Side-chain choices in a minibinder for a YkgJ family protein

The target, a bacterial YkgJ family cysteine cluster protein: MAYDPEMIQPKRKQPAASEIETDLSRIQRFSQEHDDENWEFRSWLKQNAPDNIDGIVEALSQKYFSLIDCTQCANCCRSLQTEFKKSELHAIAKTLGQSMEAFEKQFMSEGMVNPPCPMLDGKLCTIYENRPEVCRSFPHLEQPGFTTRLIGVIDNVAICPIAFNAFEELKTKLGWLQGRHNRQH

The starting design, a 63-residue minibinder: MRRLRREHLRDLDPAERANLLRAFLLARRQGGRRVRFINPDGQSFSVDFSSEEFEDIYDFLER

Predicted structure:
Amino acid sequence: MAYDPEMIQPKRKQPAASEIETDLSRIQRFSQEHDDENWEFRSWLKQNAPDNIDGIVEALSQKYFSLIDCTQCANCCRSLQTEFKKSELHAIAKTLGQSMEAFEKQFMSEGMVNPPCPMLDGKLCTIYENRPEVCRSFPHLEQPGFTTRLIGVIDNVAICPIAFNAFEELKTKLGWLQGRHNRQH
Amino acid sequence: MRRLRREHLRDLDPAERANLLRAFLLARRQGGRRVRFINPDGQSFSVDFSSEEFEDIYDFLER
């Protein structure tokens, strides 16, 4: 018996190679359905990522930042608890006309700003051009040491279209997804 | 809510281990099992663990 069809993974549903996914419900559902795959890819990356992985990921990040407008999404701003530098917190409190004590009581717990971010107006960050450092780097694809940050990246893939599309394309660009399919057949 | 499991942690490097241990220590200090993961740049997300999952992962990370 050459092989057993039941040993073959179900066929993957993927967007066309030129297609971008920005629907947050579809991103969340796809990420849930492929959670085991994402963790398997992380394990592979930690052992097999090319030396220039950071450059590859940076290019993918830049590509999807050019194609996806964060000011039309705001999902991270509504969803994530975030730590800002003290100077950034003081500037935000001042913008809101509040003392730091009042700001902390109203908007923070455990040293972090609670979602939804008080700087949001609809989907627009009212300080977008002067965002805290953590917000400017989100979803954190472009810092050195990509493979040391994969647990957080996998979480961001489920909520951020930029992270989602970059991560999915990375699987193909590195030949991992194609190789995974071939090994399972 | 993301489902982080112990089996996902067998390939930790030192930076990942330190970050996870910090997150678990904070949760334990606060008397809970809701672990907030903080990326090196300050972004967070949360996972609620069962008692068994929490203690198993915590013991693994402390080694």

The site has two main parts. The binder's N-terminal loop and first two helices meet a helical patch of the target that includes D36, W39, R42, S43 and K46. The binder's second strand pairs through backbone hydrogen bonds with target Q81 and E83, and nearby binder residues reach target E110, H140 and D155. All structures and binding outcomes here are computer predictions, not measurements. Each variant carries substitutions in the binder and is compared with the incumbent, the best design up to that point.

1. What does D11Q, in the first helix, do? It is predicted to impair binding. Binder D11 hydrogen-bonds to target S43 and rests against K46, whereas the variant cannot be placed reliably on the target. Glutamine can still form hydrogen bonds, but it is longer and uncharged, which may suit this basic patch less well. The starting design remains the incumbent.

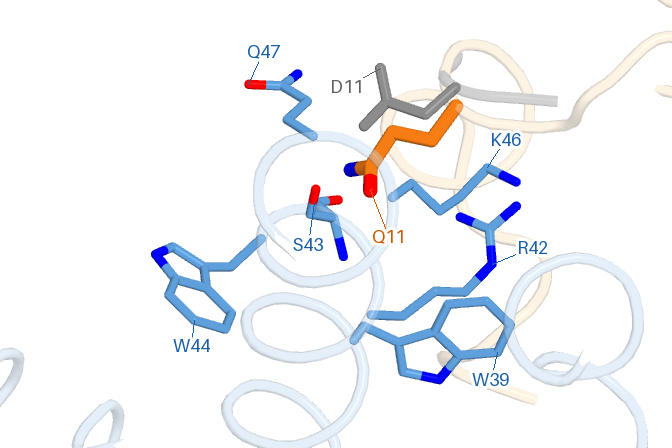
D11Q superposed on the earlier pose near target R42, S43 and K46, with the old side chain gray, the new one orange and target residues blue. Dashes in these pictures mark polar contacts in a single prediction; only those that persist from model to model count as bonds in the text.

2. How do the loop substitutions R3Y and D41G fare together? The prediction hardly moves. Binder R3 only grazes target Q32 and D35, and Y3 finds no lasting partner. Glycine gives up binder D41's hydrogen bond to target H140, and binder R36 loses touch with target M112. Those contacts appear dispensable here, but neither substitution is kept.

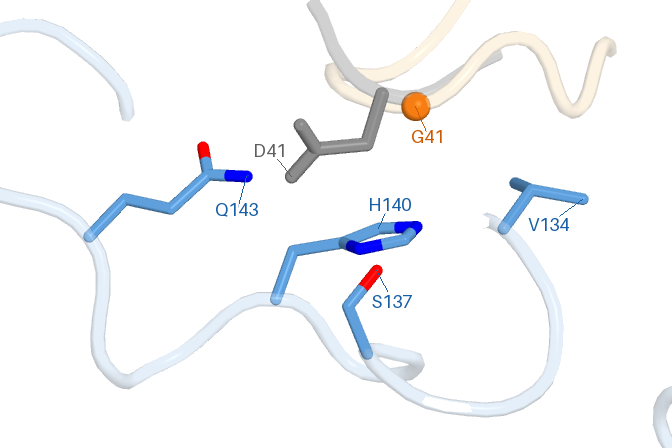
D41G with target V134, S137, H140 and Q143.

3. What follows from H8L in the first helix and D13A in the loop after it? The pair is disfavored by the calculation and dropped. In the incumbent, H8 lies against target W39, while D13 forms a salt bridge with target K46 and touches T148. The variant has no dependable bound arrangement. Losing either the ring or the charge could be responsible.

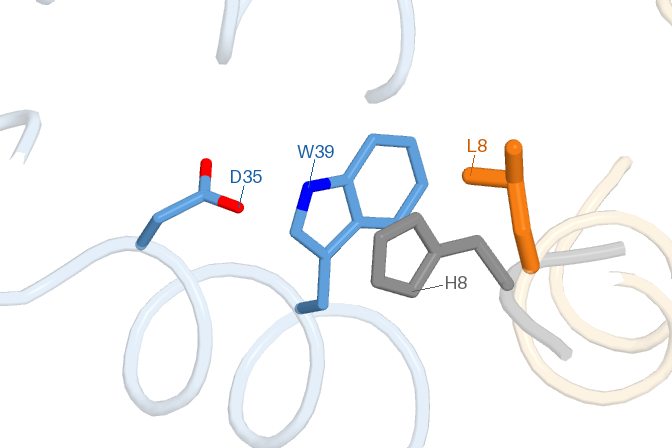
H8L superposed on the earlier pose beside target D35 and W39.

4. What about E16D, in the second helix, with D41I? This variant comes out behind in the prediction, its position on the target uncertain, and is set aside. Binder E16 forms salt bridges with both target R42 and K46, which the shorter aspartate may struggle to reach. Isoleucine also removes the polar group that meets target H140, so the cause remains open.

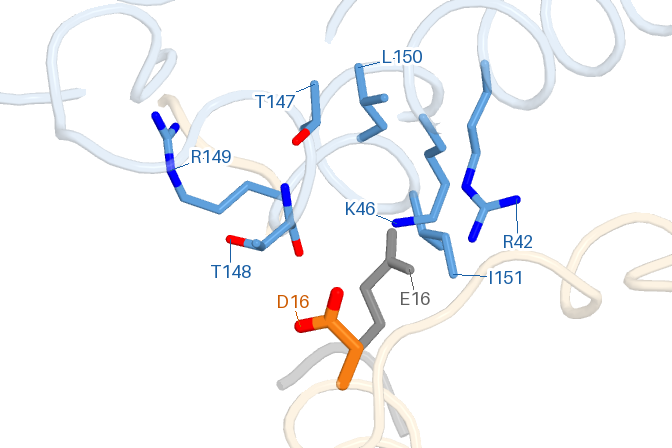
E16D superposed on the earlier pose near target R42, K46 and T148.

5. Does R2N, in the N-terminal loop, make a difference? Predicted binding is essentially unchanged, so the incumbent stays. Binder R2 touches target I154 and forms a salt bridge with D155, while N2 holds neither contact. A salt bridge from a chain end may be worth little, since ordering a mobile segment and stripping water from charges both cost energy.

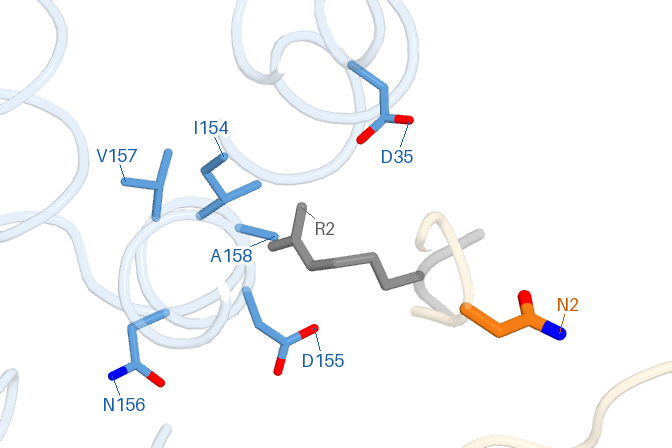
R2N with target I154 and D155.

6. What happens with R3N, one position along? It is predicted to stabilize the complex. Where arginine only brushes target Q32 and D35, asparagine settles against D35, and binder D11 gains a salt bridge with target R42. The compact polar side chain may let this end of the binder seat more closely. R3N enters the incumbent.

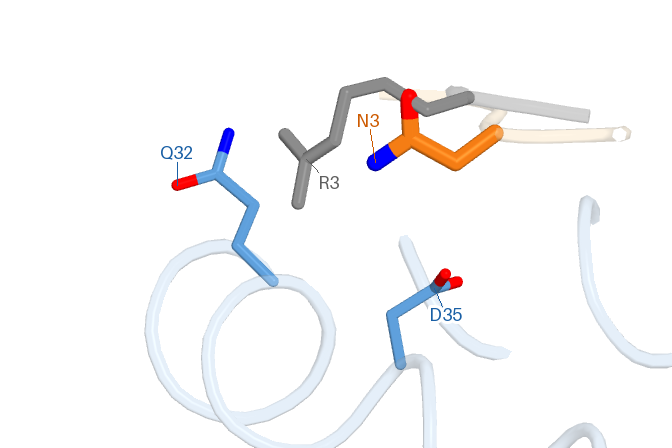
R3N with target Q32 and D35.

7. How does the design respond to R2K, R5W and D41V in loops, plus Q43F in the second strand? It falls far behind in the prediction, with no trustworthy placement, and all four are discarded. Tryptophan removes the charge behind binder R5's salt bridges with target D35 and D36. Phenylalanine cannot make binder Q43's hydrogen bond to target N156, and valine puts a nonpolar group by target H140. R2K seems the least likely cause, since it keeps its charge and R2N is tolerated.

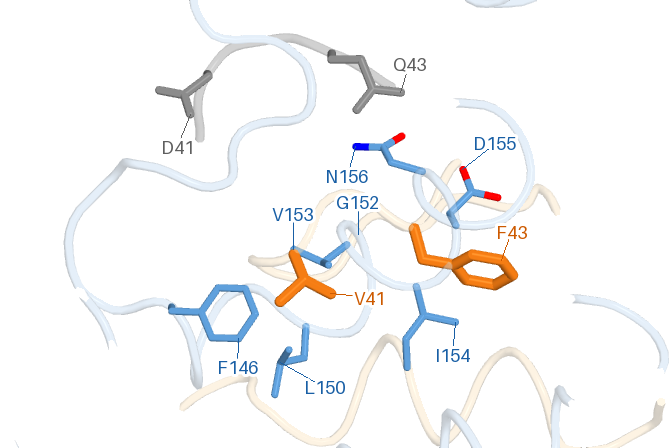
Q43F and D41V superposed on the earlier pose, with target L150, G152, D155 and N156.

8. What is the effect of N39T, in the first strand, with D41E? The calculation favors the pair, and both are carried forward. Binder E41 still touches target H140 and adds a salt bridge with R149, plausibly because glutamate reaches one carbon farther. Binder T39 has no lasting contact, S44 now rests against target Q81, and R5 loses its bridge to target D35. The new salt bridge is an attractive explanation, though N39T may contribute.

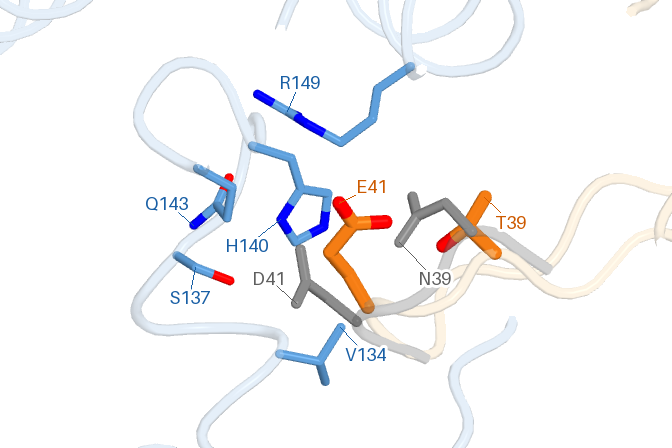
D41E and N39T with target H140, Q143 and R149.

9. What comes of A15D in the second helix, F37Y and F45L in the strands, and R63Q at the C-terminus? Together they are predicted to improve binding, and all four join the incumbent. Binder Y37 reaches target I151, which F37 does not. Binder L45 also meets I151, in place of F45's contact with target G152, and stays against D155. Positions 15 and 63 remain out of contact, and binder N3 loses a hydrogen bond to target D35. Better burial of the nonpolar I151 probably helps, but no single substitution can be credited.

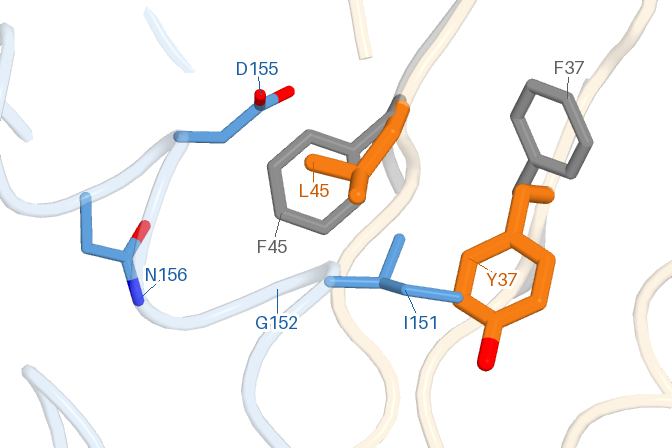
F45L and F37Y with target I151, G152 and D155.

10. How does H8Y fare alongside the loop substitution G32S? The two designs come out about level in the prediction, and neither substitution is adopted. Like histidine, binder Y8 lies against target W39 and hydrogen-bonds to R42 through backbone, so either ring seems to fit. Binder S32 makes no lasting contact, and N3 gains a hydrogen bond to target D36 without evident benefit.

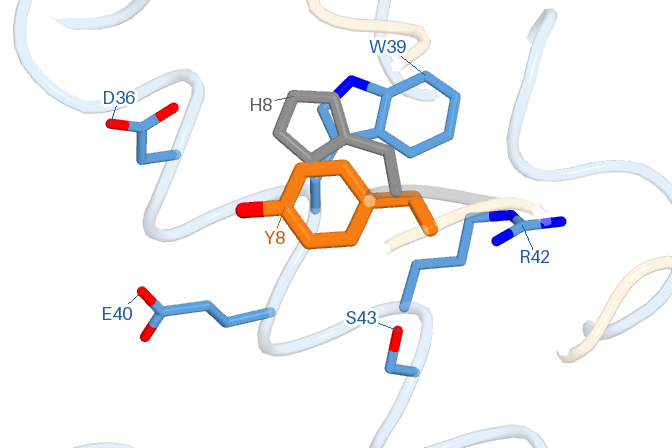
H8Y with target D36, W39 and R42.

11. What do L4Y, R10E, D11K and Y37F do in combination? They are predicted to destabilize the complex severely, leaving no reliable pose, and the incumbent stands. Binder D11 now sits against target K46 and hydrogen-bonds to Q47, so lysine there would bring like charges together. The variant also enlarges binder L4 beside target W39, reverses the charge of R10 near target S43, and removes the hydroxyl from Y37 by target I151. Repulsion is a reasonable suspect, but the effects cannot be separated.

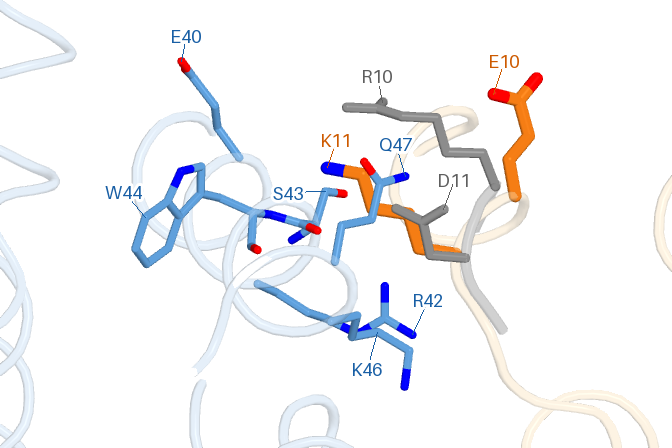
D11K and R10E superposed on the earlier pose near target S43, K46 and Q47.

12. And L4I, D11E, E16H and E41I? This set is strongly disfavored by the calculation and is not retained. The model cannot settle on how it docks. Histidine and isoleucine remove the carboxylates that pair binder E16 with target R42 and K46, and binder E41 with target R149. L4I and D11E preserve chemistry but alter shape, and their own costs are unknown.

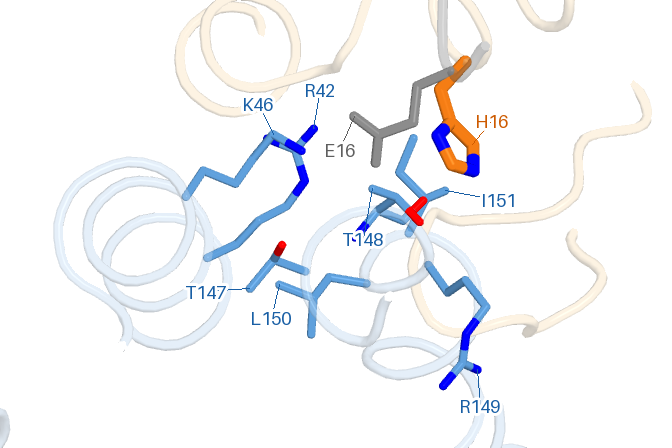
E16H superposed on the earlier pose near target R42, K46 and T148.

13. What results from shortening two acids, with E16D and E41D? The pair is predicted to impair binding greatly and is dropped. The binder takes a different pose in which neither aspartate holds a target contact, so the bridges to target R42, K46 and R149 are gone. Charge is unchanged, which suggests that reach matters. Earlier incumbents dock with D41, making E16D the stronger suspect, although it is not tested alone.

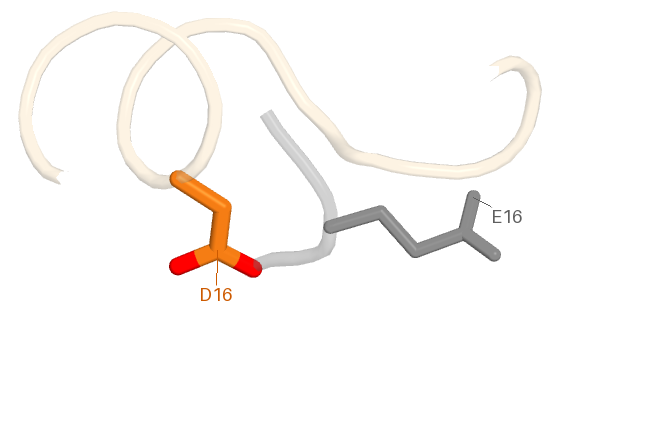
E16D with the old binder superposed on the variant's pose, and no target residue near enough to draw.

14. How do R2M, L4M and L12Y, in loops, fare with R36Y in the first strand? They come out far behind in the prediction, without a credible docked structure, and the incumbent is unchanged. Tyrosine cannot replace binder R36's salt bridge with target E110, and methionine alters binder L4's fit against target W39. Binder R2 and L12 make only glancing contacts, though a bulky Y12 might crowd target R42, K46 and I151. Several of these changes could share the blame.

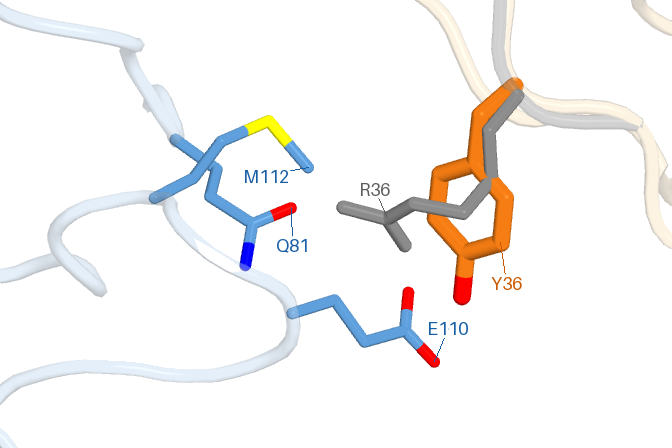
R36Y superposed on the earlier pose with target Q81, E110 and M112.

15. What happens when H8S is combined with L45M? The calculation disfavors them by a wide margin, and neither is kept. The binder shifts: S8 no longer meets target W39, M45 loses target I151 and D155, and Y37 also leaves I151. Serine offers little surface to a tryptophan, and a flexible methionine may fit less snugly than leucine. Either change could loosen the interface.

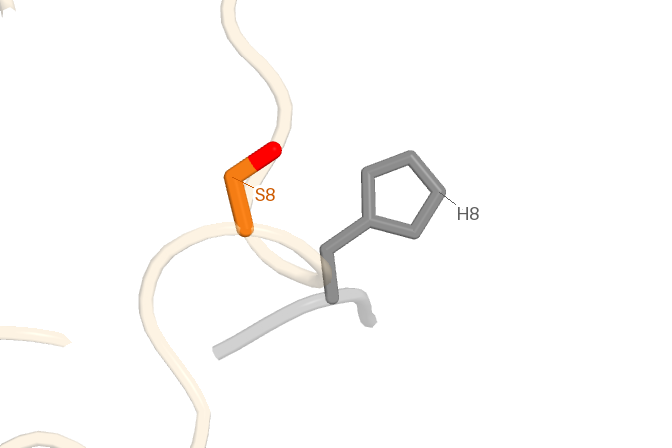
H8S with the old binder superposed on the variant's pose, and no target residue near enough to draw.

16. What does H8Y do when paired with Y58L, in the third helix? The variant comes out ahead in the prediction and becomes the incumbent. Binder Y8 keeps the contact with target W39 but not the backbone hydrogen bond to R42. Binder N3 gains hydrogen bonds to target D35 and D36 and also touches W39. Position 58 has no lasting target contact before or after. Since H8Y with G32S is neutral, Y58L may help indirectly, or G32S may mask a benefit of tyrosine; the contacts do not settle it.

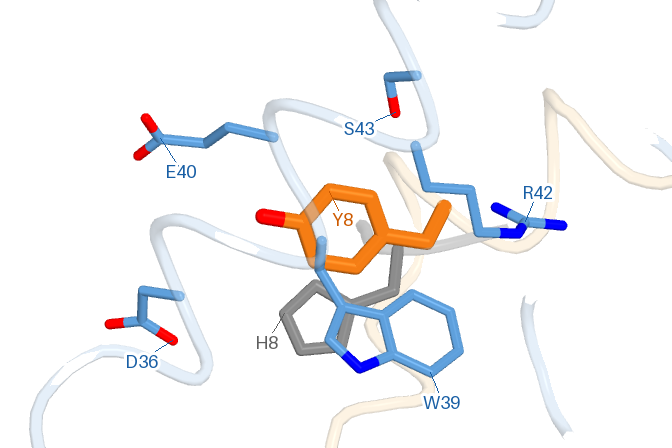
H8Y beside target D36, W39 and R42.

Variant 16 is the best design overall, with a confidently modelled interface and predicted binding far better than the start. It carries R3N, H8Y, A15D, F37Y, N39T, D41E, F45L, Y58L and R63Q.

Its sequence is: MRNLRREYLRDLDPDERANLLRAFLLARRQGGRRVRYITPEGQSLSVDFSSEEFEDILDFLEQ

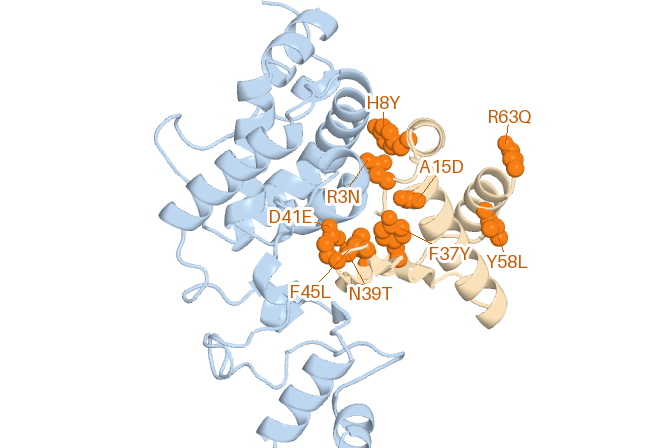
The final complex, with the target pale blue, the binder pale orange and side chains that differ from the start as orange spheres.

For this target, the predictions favor acids facing its basic residues: binder D11, D13 and E16 around target R42 and K46, and binder E41 at target R149. Target W39 is covered by binder L4 and a ring, histidine or tyrosine, at position 8. Beside it, a compact polar N3 and a basic R5 serve target D35 and D36. Binder Y37 and L45 cover target I151, R36 pairs with target E110, and a polar Q43 hydrogen-bonds to target H140 and N156 within a strand that stays paired with target Q81 and E83. The R2 salt bridge appears optional.

The clearest change to avoid is D11Q, which is disfavored on its own. The calculations also weigh against shortening or neutralizing E16, removing the ring at position 8, placing lysine at 11, and putting bulky uncharged groups at 5, 36 or 43. Those warnings are less certain, because each comes from variants with several substitutions.